User: The target is a TonB C-terminal domain-containing protein from Hymenobacter, and the binder is a 73-residue minibinder.

Target sequence: MRQIWYAILMGAGCLVAGPAQAQSGDGLYAAPGHLITFPHKLPPPAPRPDAVVSPILPRFWHDEVNGRTRASEFYKFMSQYLKYPKPAIDAGMVGRIFVRLTVGPNGRVNGAQVVGRQVASRLAAPPTPAAMSAATAALEAETLRIFWAARFQVAKNRADTVTVSASYQIE

Starting design: DDEWPTLNIRYNRKTGKIKFYPIRITRKSKDTLVIVVEKDGKVTRYEVTKDEVDKLPDEVRDFVKFFWEFNDQ

Predicted structure:
């Protein structure tokens, strides 16, 4: 544990001294009173044994006049893989997670960052701050996990940036 | 201005199942929303004020109430 920490710190100090320091304040913010979010953009995670398999999805955000049809494949993809995280269920946490998604010309997601959240607990007795923080982090992590796994149509000479959201509700 | 495309993810505590409802919300004015919902291949458009939210069907009503909790000026 400490050996890994020292090796990472020494490596970061030598090669990537700027990234760790620059990343601490970069790009993320939290709603007042519901802090503790993922602090920075990370490279895409390696596929896990139960990895999400994305079809090639249309880039629905540019043709929004008829985008409902084109977005339906994206929603179907999400509906196959997205889970309501147990920490959020237990805390009664509902709300919206806003993600800025960057899609490269090759259709791969190469950036996904939480840029906002609007969350609240629906429990009669409010959860502890730690439970609310863990639930919020779980909602953000699940949203990011799915968006990182998405794959989109090739678009010559164009990288797209779009803000999308996921809204979590309990009935 | 235009709202972001939103997937509404609804967890049912009784059944443990998740349902998905694609929603687009456009704020037409200070107190009026246009809501477009896709369910079972059918697209339905609602135009409602803050005072008319209870007229919305269950699948969108709570989402719109939540929207106003955070976005009512």
């Amino acid at each position: 544990m400490r050996q890994i920490w020292y090796a990472i710190l020494m490596g970061a100090g030598c090669l990537v001294a700027g990234p760790a320091q620059a990343q601490s304040g970069d790009g993320l913010y939290a709603a007042p009173g519901h802090l503790i979010t993922f602090p920075h953009k990370l490279p895409p995670p390696a596929p896990r044994p139960d990895a999400v398999v994305s079809p090639i999805l249309p880039r629905f955000w540019h043709d929004e006049v008829n985008g409902r049809t084109r977005a339906s494949e994206f929603y179907k993809f999400m509906s196959q893989y997205l889970k309501y995280p147990k920490p959020a269920i237990d805390a009664g946490m509902v709300g919206r997670i806003f993600v800025r998604l960057t899609v490269g010309p090759n259709g791969r997601v190469n950036g996904a960052q939480v840029v906002g959240r609007q969350v609240a607990s629906r429990l009669a007795a409010p959860p502890t701050p730690a439970a609310m923080s863990a639930a919020t982090a779980a909602l953000e992590a699940e949203t990011l996990r799915i968006f990182w796994a998405a794959r989109f149509q090739v678009a010559k000479n164009r990288a797209d940036t779009v803000t999308v959201s996921a809204s979590y509700q309990i009935e | 201005d235009d709202e972001w495309p939103t997937l509404n993810i609804r967890y049912n505590r009784k059944t443990g199942k998740i349902k998905f409802y694609p929603i687009r919300i456009t704020r037409k004015s200070k107190d009026t929303l246009v809501i477009v919902v896709e369910k079972d291949g059918k697209v339905t458009r609602y135009e409602v004020t803050k005072d008319e939210v209870d007229k919305l069907p269950d699948e969108v009503r709570d989402f719109v109430k939540f929207f106003w909790e955070f976005n009512d000026q």

How does this design sit on the target?

Reply: Its first strand pairs with the target's strand from Ser165 to Glu171 through backbone hydrogen bonds. Along it, binder Leu7, Ile9 and Tyr11 rest against a largely hydrophobic surface that includes target Tyr75, Met78, Leu82, Tyr84 and Ile89. The second strand adds contacts alongside, and the binder's helix lies over target Val94 to Arg96, Gln118, Val119 and Arg122. All structures and changes in binding here come from computation, not measurement.

User: What does P5Y do, in the binder's opening loop?

Reply: It is predicted to weaken binding. Like the proline, the tyrosine touches target Phe60, and it adds contact with Ala71 and a backbone hydrogen bond to Ser165. However, the binder shifts, losing some helix contacts and the salt bridge from its Arg10 to target Glu171. Those losses may outweigh the local gains.

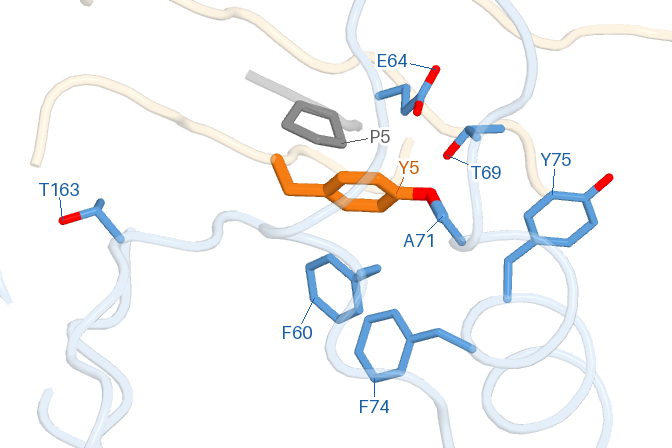
P5Y near target Phe60, Ala71 and Tyr75, with the old side chain gray, the new one orange and target residues blue. Dashes in these pictures mark polar contacts in a single prediction; a bond that most other predictions lack is treated as absent in the text.

User: And F70E, in the helix?

Reply: This variant is a poorer predicted binder than the start. Binder Phe70 lies against target Gln118 and Val119, a patch that may suit a ring better than a carboxylate. The variant cannot be placed reliably, so its new contacts are unknown.

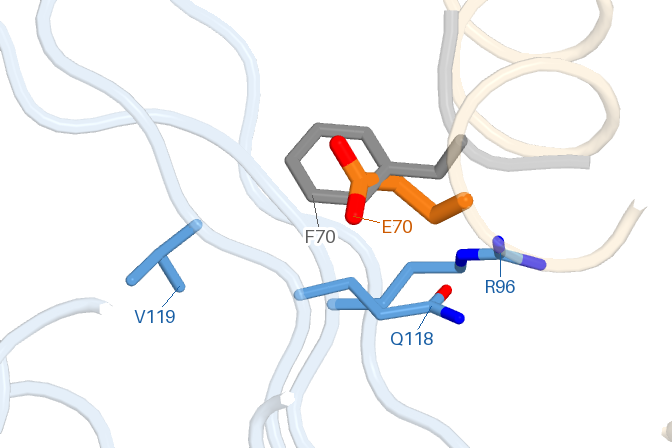
F70E beside target Arg96, Gln118 and Val119.

User: What about R24P, in the second strand?

Reply: It brings a large predicted loss. Binder Arg24 only grazes target Gly67 and Arg68, and the variant has no dependable pose, so contacts explain little. Proline lacks the amide hydrogen used in strand pairing and may disturb the binder's own sheet.

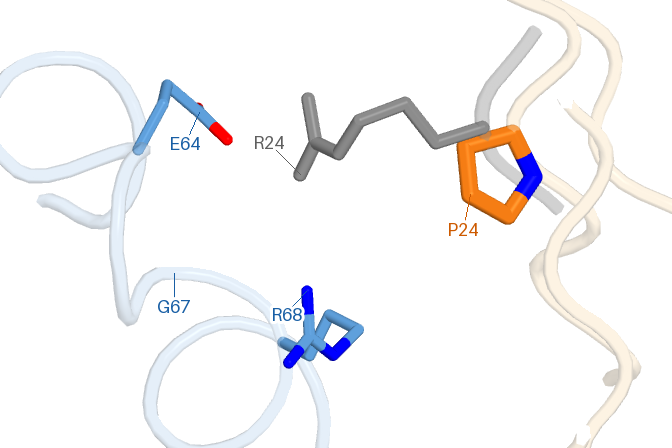
R24P laid onto the earlier design's pose, near target Glu64, Gly67 and Arg68.

User: How does F20Y fare, on the same strand?

Reply: It is predicted to stabilize the complex, and this variant becomes the working design. Binder Phe20 touches target Ser79. Tyrosine keeps that contact, also rests on Leu82 and hydrogen-bonds to its backbone. The added hydroxyl probably helps by finding a polar partner while the ring stays packed. Elsewhere, binder Trp4 gains contact with target Gly67 and Arg68, and binder Pro5 trades target Phe60 for a hydrogen bond to Tyr75.

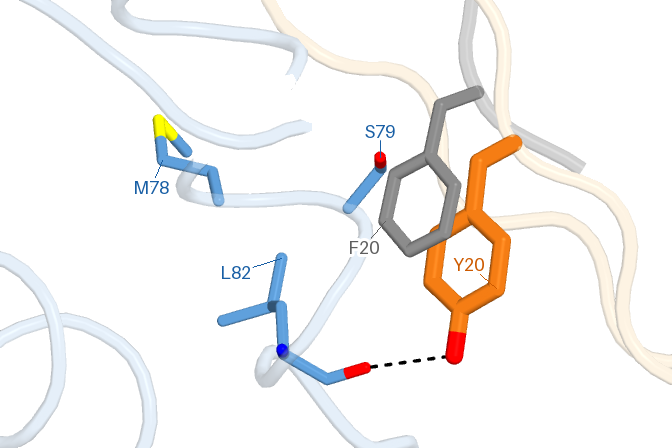
F20Y beside target Met78, Ser79 and Leu82.

User: What does F70E do with Tyr20 in place?

Reply: It is far inferior to the working design by the score. The ring that meets target Gln118 and Val119 is gone, and again no trustworthy pose emerges. Tyr20 apparently cannot compensate for glutamate in this part of the helix.

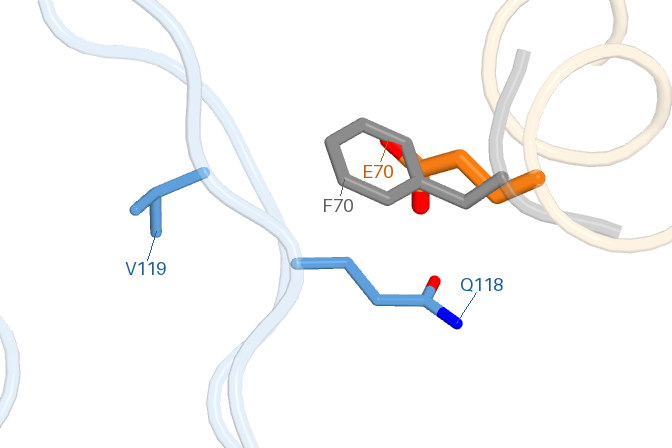
F70E overlaid on the earlier design's pose, with target Gln118 and Val119.

User: And P5Y on this background?

Reply: It is predicted to destabilize the complex greatly. In the working design, binder Pro5 nestles against target Tyr75 and hydrogen-bonds to it through the backbone. The variant's placement is uncertain, but a compact, rigid proline may shape this loop in a way that bulky tyrosine cannot.

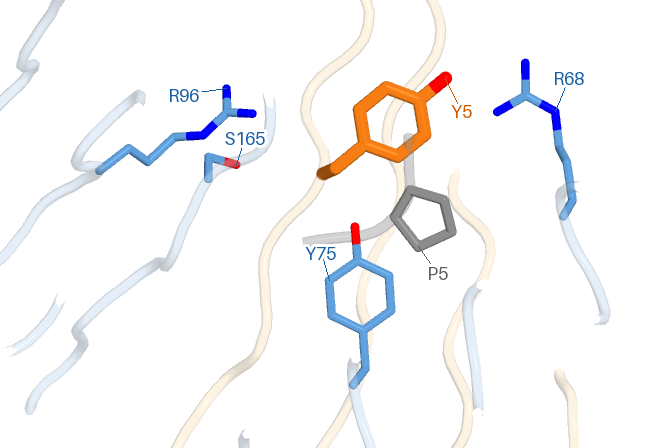
P5Y laid onto the earlier design's pose, among target Arg68, Tyr75, Arg96 and Ser165.

User: What happens with D1W, at the binder's N-terminus?

Reply: The result is a much poorer predicted binder. Asp1 has no steady contact with the target, and the variant yields no reliable arrangement, so the contacts do not explain the loss.

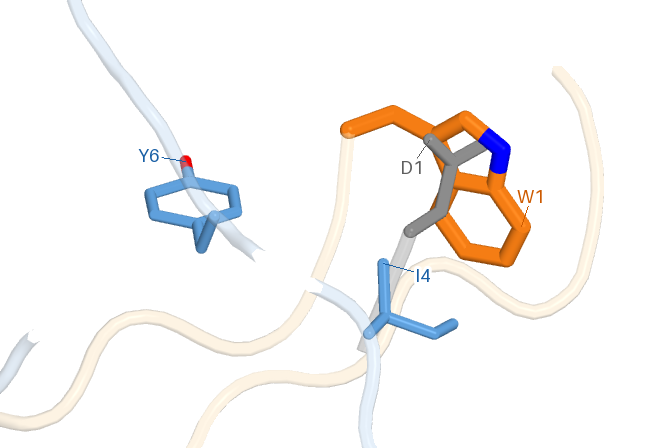
D1W superimposed on the earlier design's pose, with target Ile4 and Tyr6.

User: Back on the second strand, what about Y20R?

Reply: That is a predicted loss, so Tyr20 stays. Arginine still touches target Ser79 and hydrogen-bonds to the backbones of Ser79 and Leu82, but it no longer packs against Leu82. Binder Trp4, Thr6 and Phe66 also lose contacts. This suggests that hydrogen bonding alone cannot replace what the tyrosine ring provides.

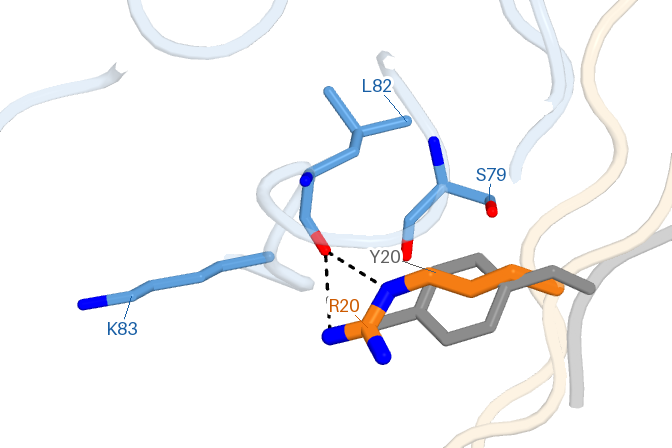
Y20R beside target Ser79, Leu82 and Lys83.

User: How does L7F compare, in the first strand?

Reply: It is inferior by the score. Phenylalanine meets the same target residues as leucine, namely Tyr75, Met78, Ser79 and Leu82, and adds backbone pairing with Ser165. Nearby contacts rearrange, however: binder Pro5 loses its hydrogen bond to target Tyr75, and binder Trp4 leaves target Phe60. The larger ring may displace its neighbors without reaching new surface.

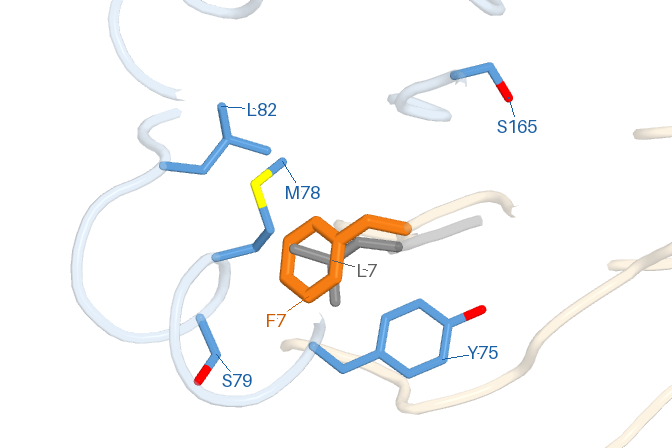
L7F among target Tyr75, Met78, Ser79 and Leu82.

User: And R10P, further along that strand?

Reply: It is predicted to weaken binding sharply. The edit removes the arginine that forms a salt bridge with target Glu171, and the variant cannot be positioned with confidence. Proline may also distort the pairing strand, so the effects of charge and backbone cannot be separated.

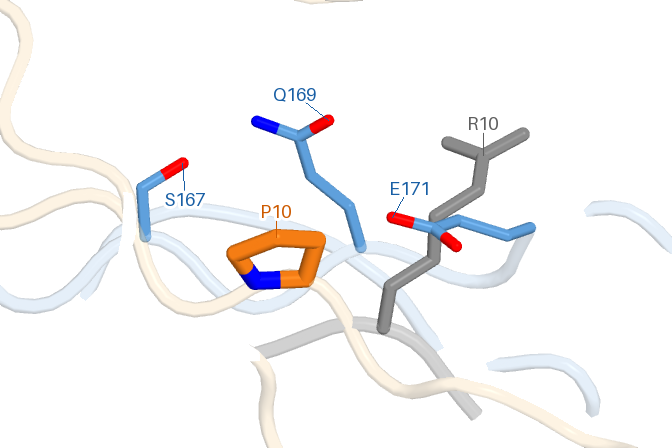
R10P laid onto the earlier design's pose, alongside target Ser167, Gln169 and Glu171.

User: What does F66N do in the helix?

Reply: It is predicted to destabilize the complex. Binder Phe66 spreads across target Val94, Gly95, Gln118, Val119 and Arg122, whereas asparagine makes only a hydrogen bond to Arg122. A small polar side chain probably leaves too much of this patch uncovered.

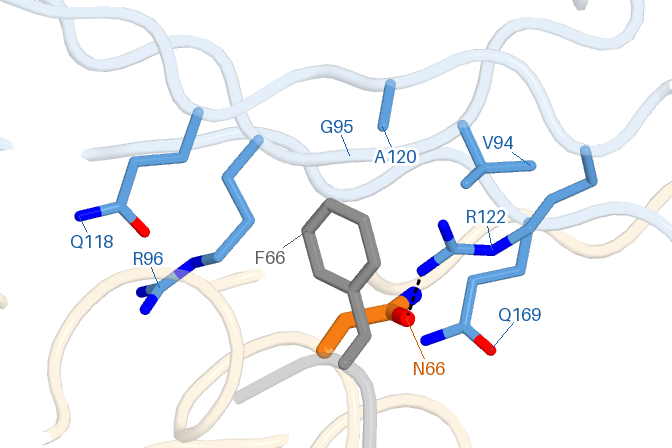
F66N near target Val94, Gly95, Gln118 and Arg122.

User: What about N8L, in the first strand?

Reply: It gives a large predicted gain and joins F20Y in the working design. Binder Asn8 scarcely reaches target Ser167 and Gln169, while leucine settles against both. Although those residues are polar, their carbon atoms offer a packing surface, and leucine generally suits a strand better than asparagine does. Either effect could contribute. Other contacts adjust too: binder Thr6 gains a hydrogen bond to target Ser167, and binder Phe66 exchanges target Arg122 for Arg96.

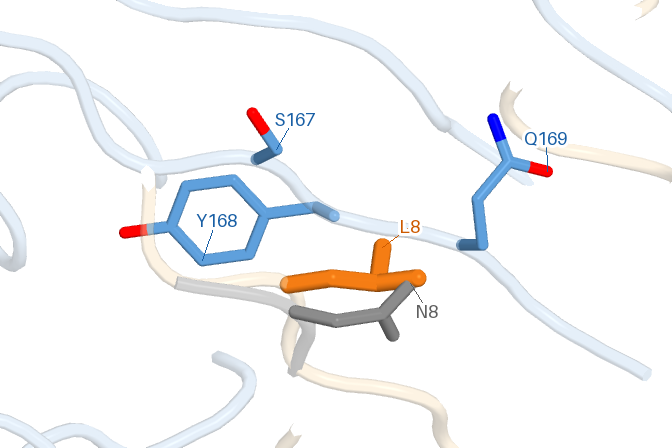
N8L beside target Ser167, Tyr168 and Gln169.

User: How does Y11P fare, near that strand's end?

Reply: This variant is far inferior by the score. Binder Tyr11 lies against target Tyr84, Ile89 and Ile170, and its backbone pairs with Gln169 and Glu171. No reliable pose is available for the variant, but proline removes both the aromatic ring and a backbone hydrogen-bond donor, plausibly harming packing and pairing together.

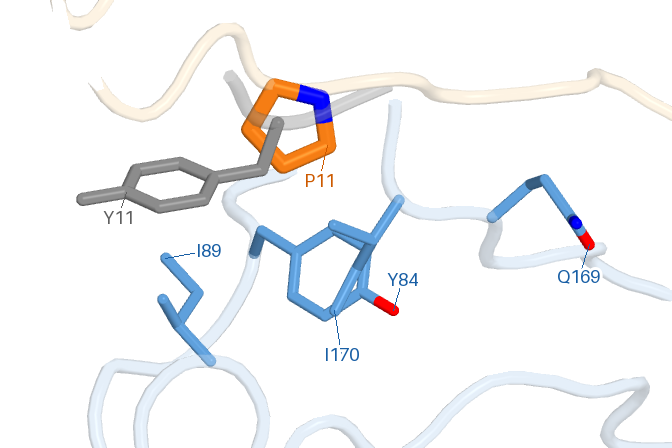
Y11P overlaid on the earlier design's pose, with target Tyr84, Ile89, Gln169 and Ile170.

User: And F70H, in the helix?

Reply: Predicted binding is essentially unchanged, and the working design keeps Phe70. Histidine touches target Gln118 just as phenylalanine does, and binder Asn71 gains a hydrogen bond to that residue. Taken with F70E, this suggests that the site accepts a more polar ring but disfavors a carboxylate.

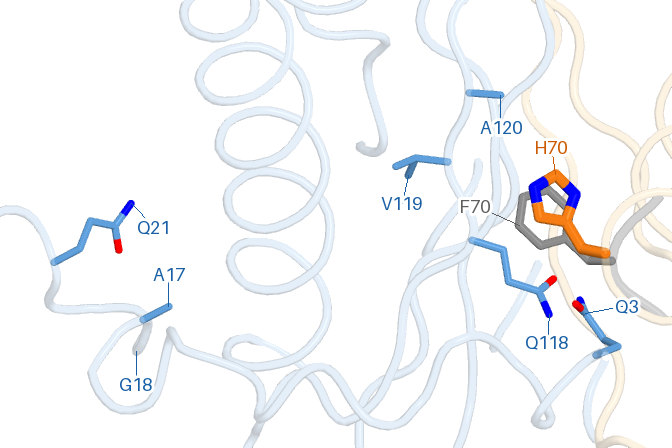
F70H with target residues including Gln118, Val119 and Ala120.

User: What does Y11F do?

Reply: It is about level by the score, so Tyr11 stays. Phenylalanine keeps the backbone pairing and the contacts with target Tyr84 and Ile89, though not Ile170. Neither that contact nor the hydroxyl appears to matter much.

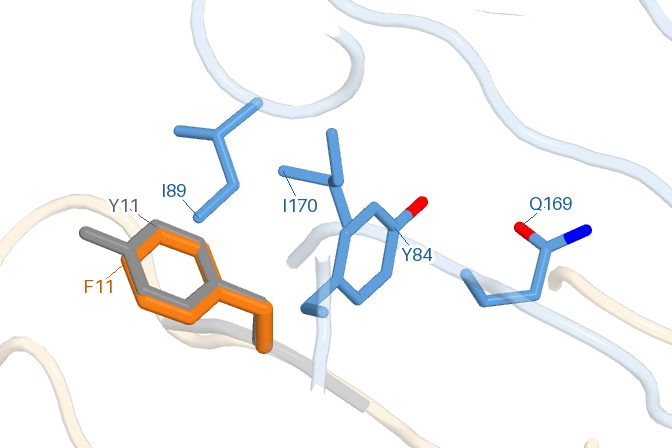
Y11F among target Tyr84, Ile89, Gln169 and Ile170.

User: And Y11N?

Reply: It is predicted to weaken binding greatly. Asparagine keeps the same backbone pairing as phenylalanine and also touches target Tyr84 and Ile89, so the contact partners do not explain the difference. A likely reason is that an aromatic ring covers this hydrophobic surface much more fully than a small amide.

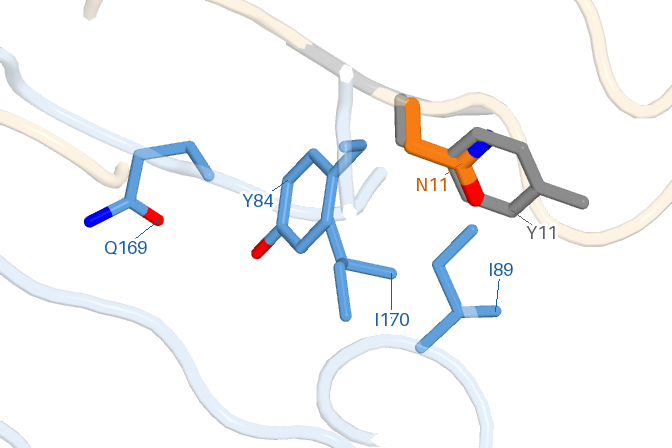
Y11N among target Tyr84, Ile89, Gln169 and Ile170.

User: Which design comes out best overall?

Reply: The working design with N8L+F20Y, which is a far better predicted binder than the start.

Its sequence: DDEWPTLLIRYNRKTGKIKYYPIRITRKSKDTLVIVVEKDGKVTRYEVTKDEVDKLPDEVRDFVKFFWEFNDQ

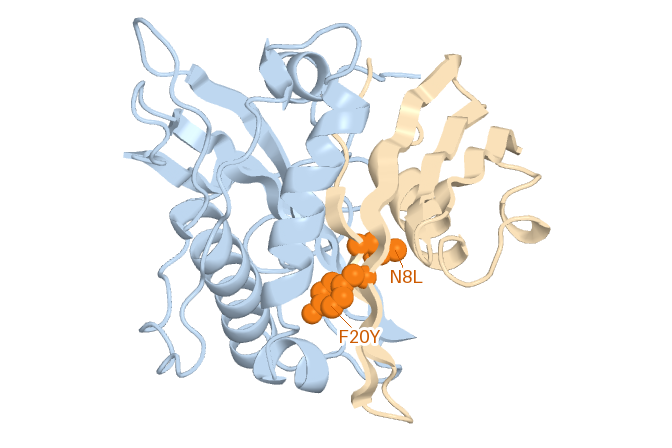
The whole final complex, with the target pale blue, the binder pale orange and the side chains changed by N8L+F20Y as orange spheres.

User: What does this target want from a binder?

Reply: The predictions favor a binder strand that pairs with target Ser167 to Glu171 and carries well-fitted hydrophobic side chains. On the binder, that means leucine over phenylalanine at position 7, leucine over asparagine at 8, and an aromatic ring at 11 against target Tyr84 and Ile89. Binder Ile9 and the Arg10 salt bridge also belong to this modelled interface, though no variant isolates their contributions.

Beside that strand, binder position 20 favors tyrosine, which combines ring packing with a hydrogen bond to the backbone of target Leu82. In the helix, position 66 favors a broad hydrophobic ring over the patch around target Val94 and Val119, while position 70 accepts phenylalanine or histidine against target Gln118.

The predictions disfavor proline at binder strand positions 10, 11 and 24, asparagine in place of the rings at 11 and 66, arginine at 20 and glutamate at 70. They also argue against bulky aromatics at positions 1 and 5 of the opening loop.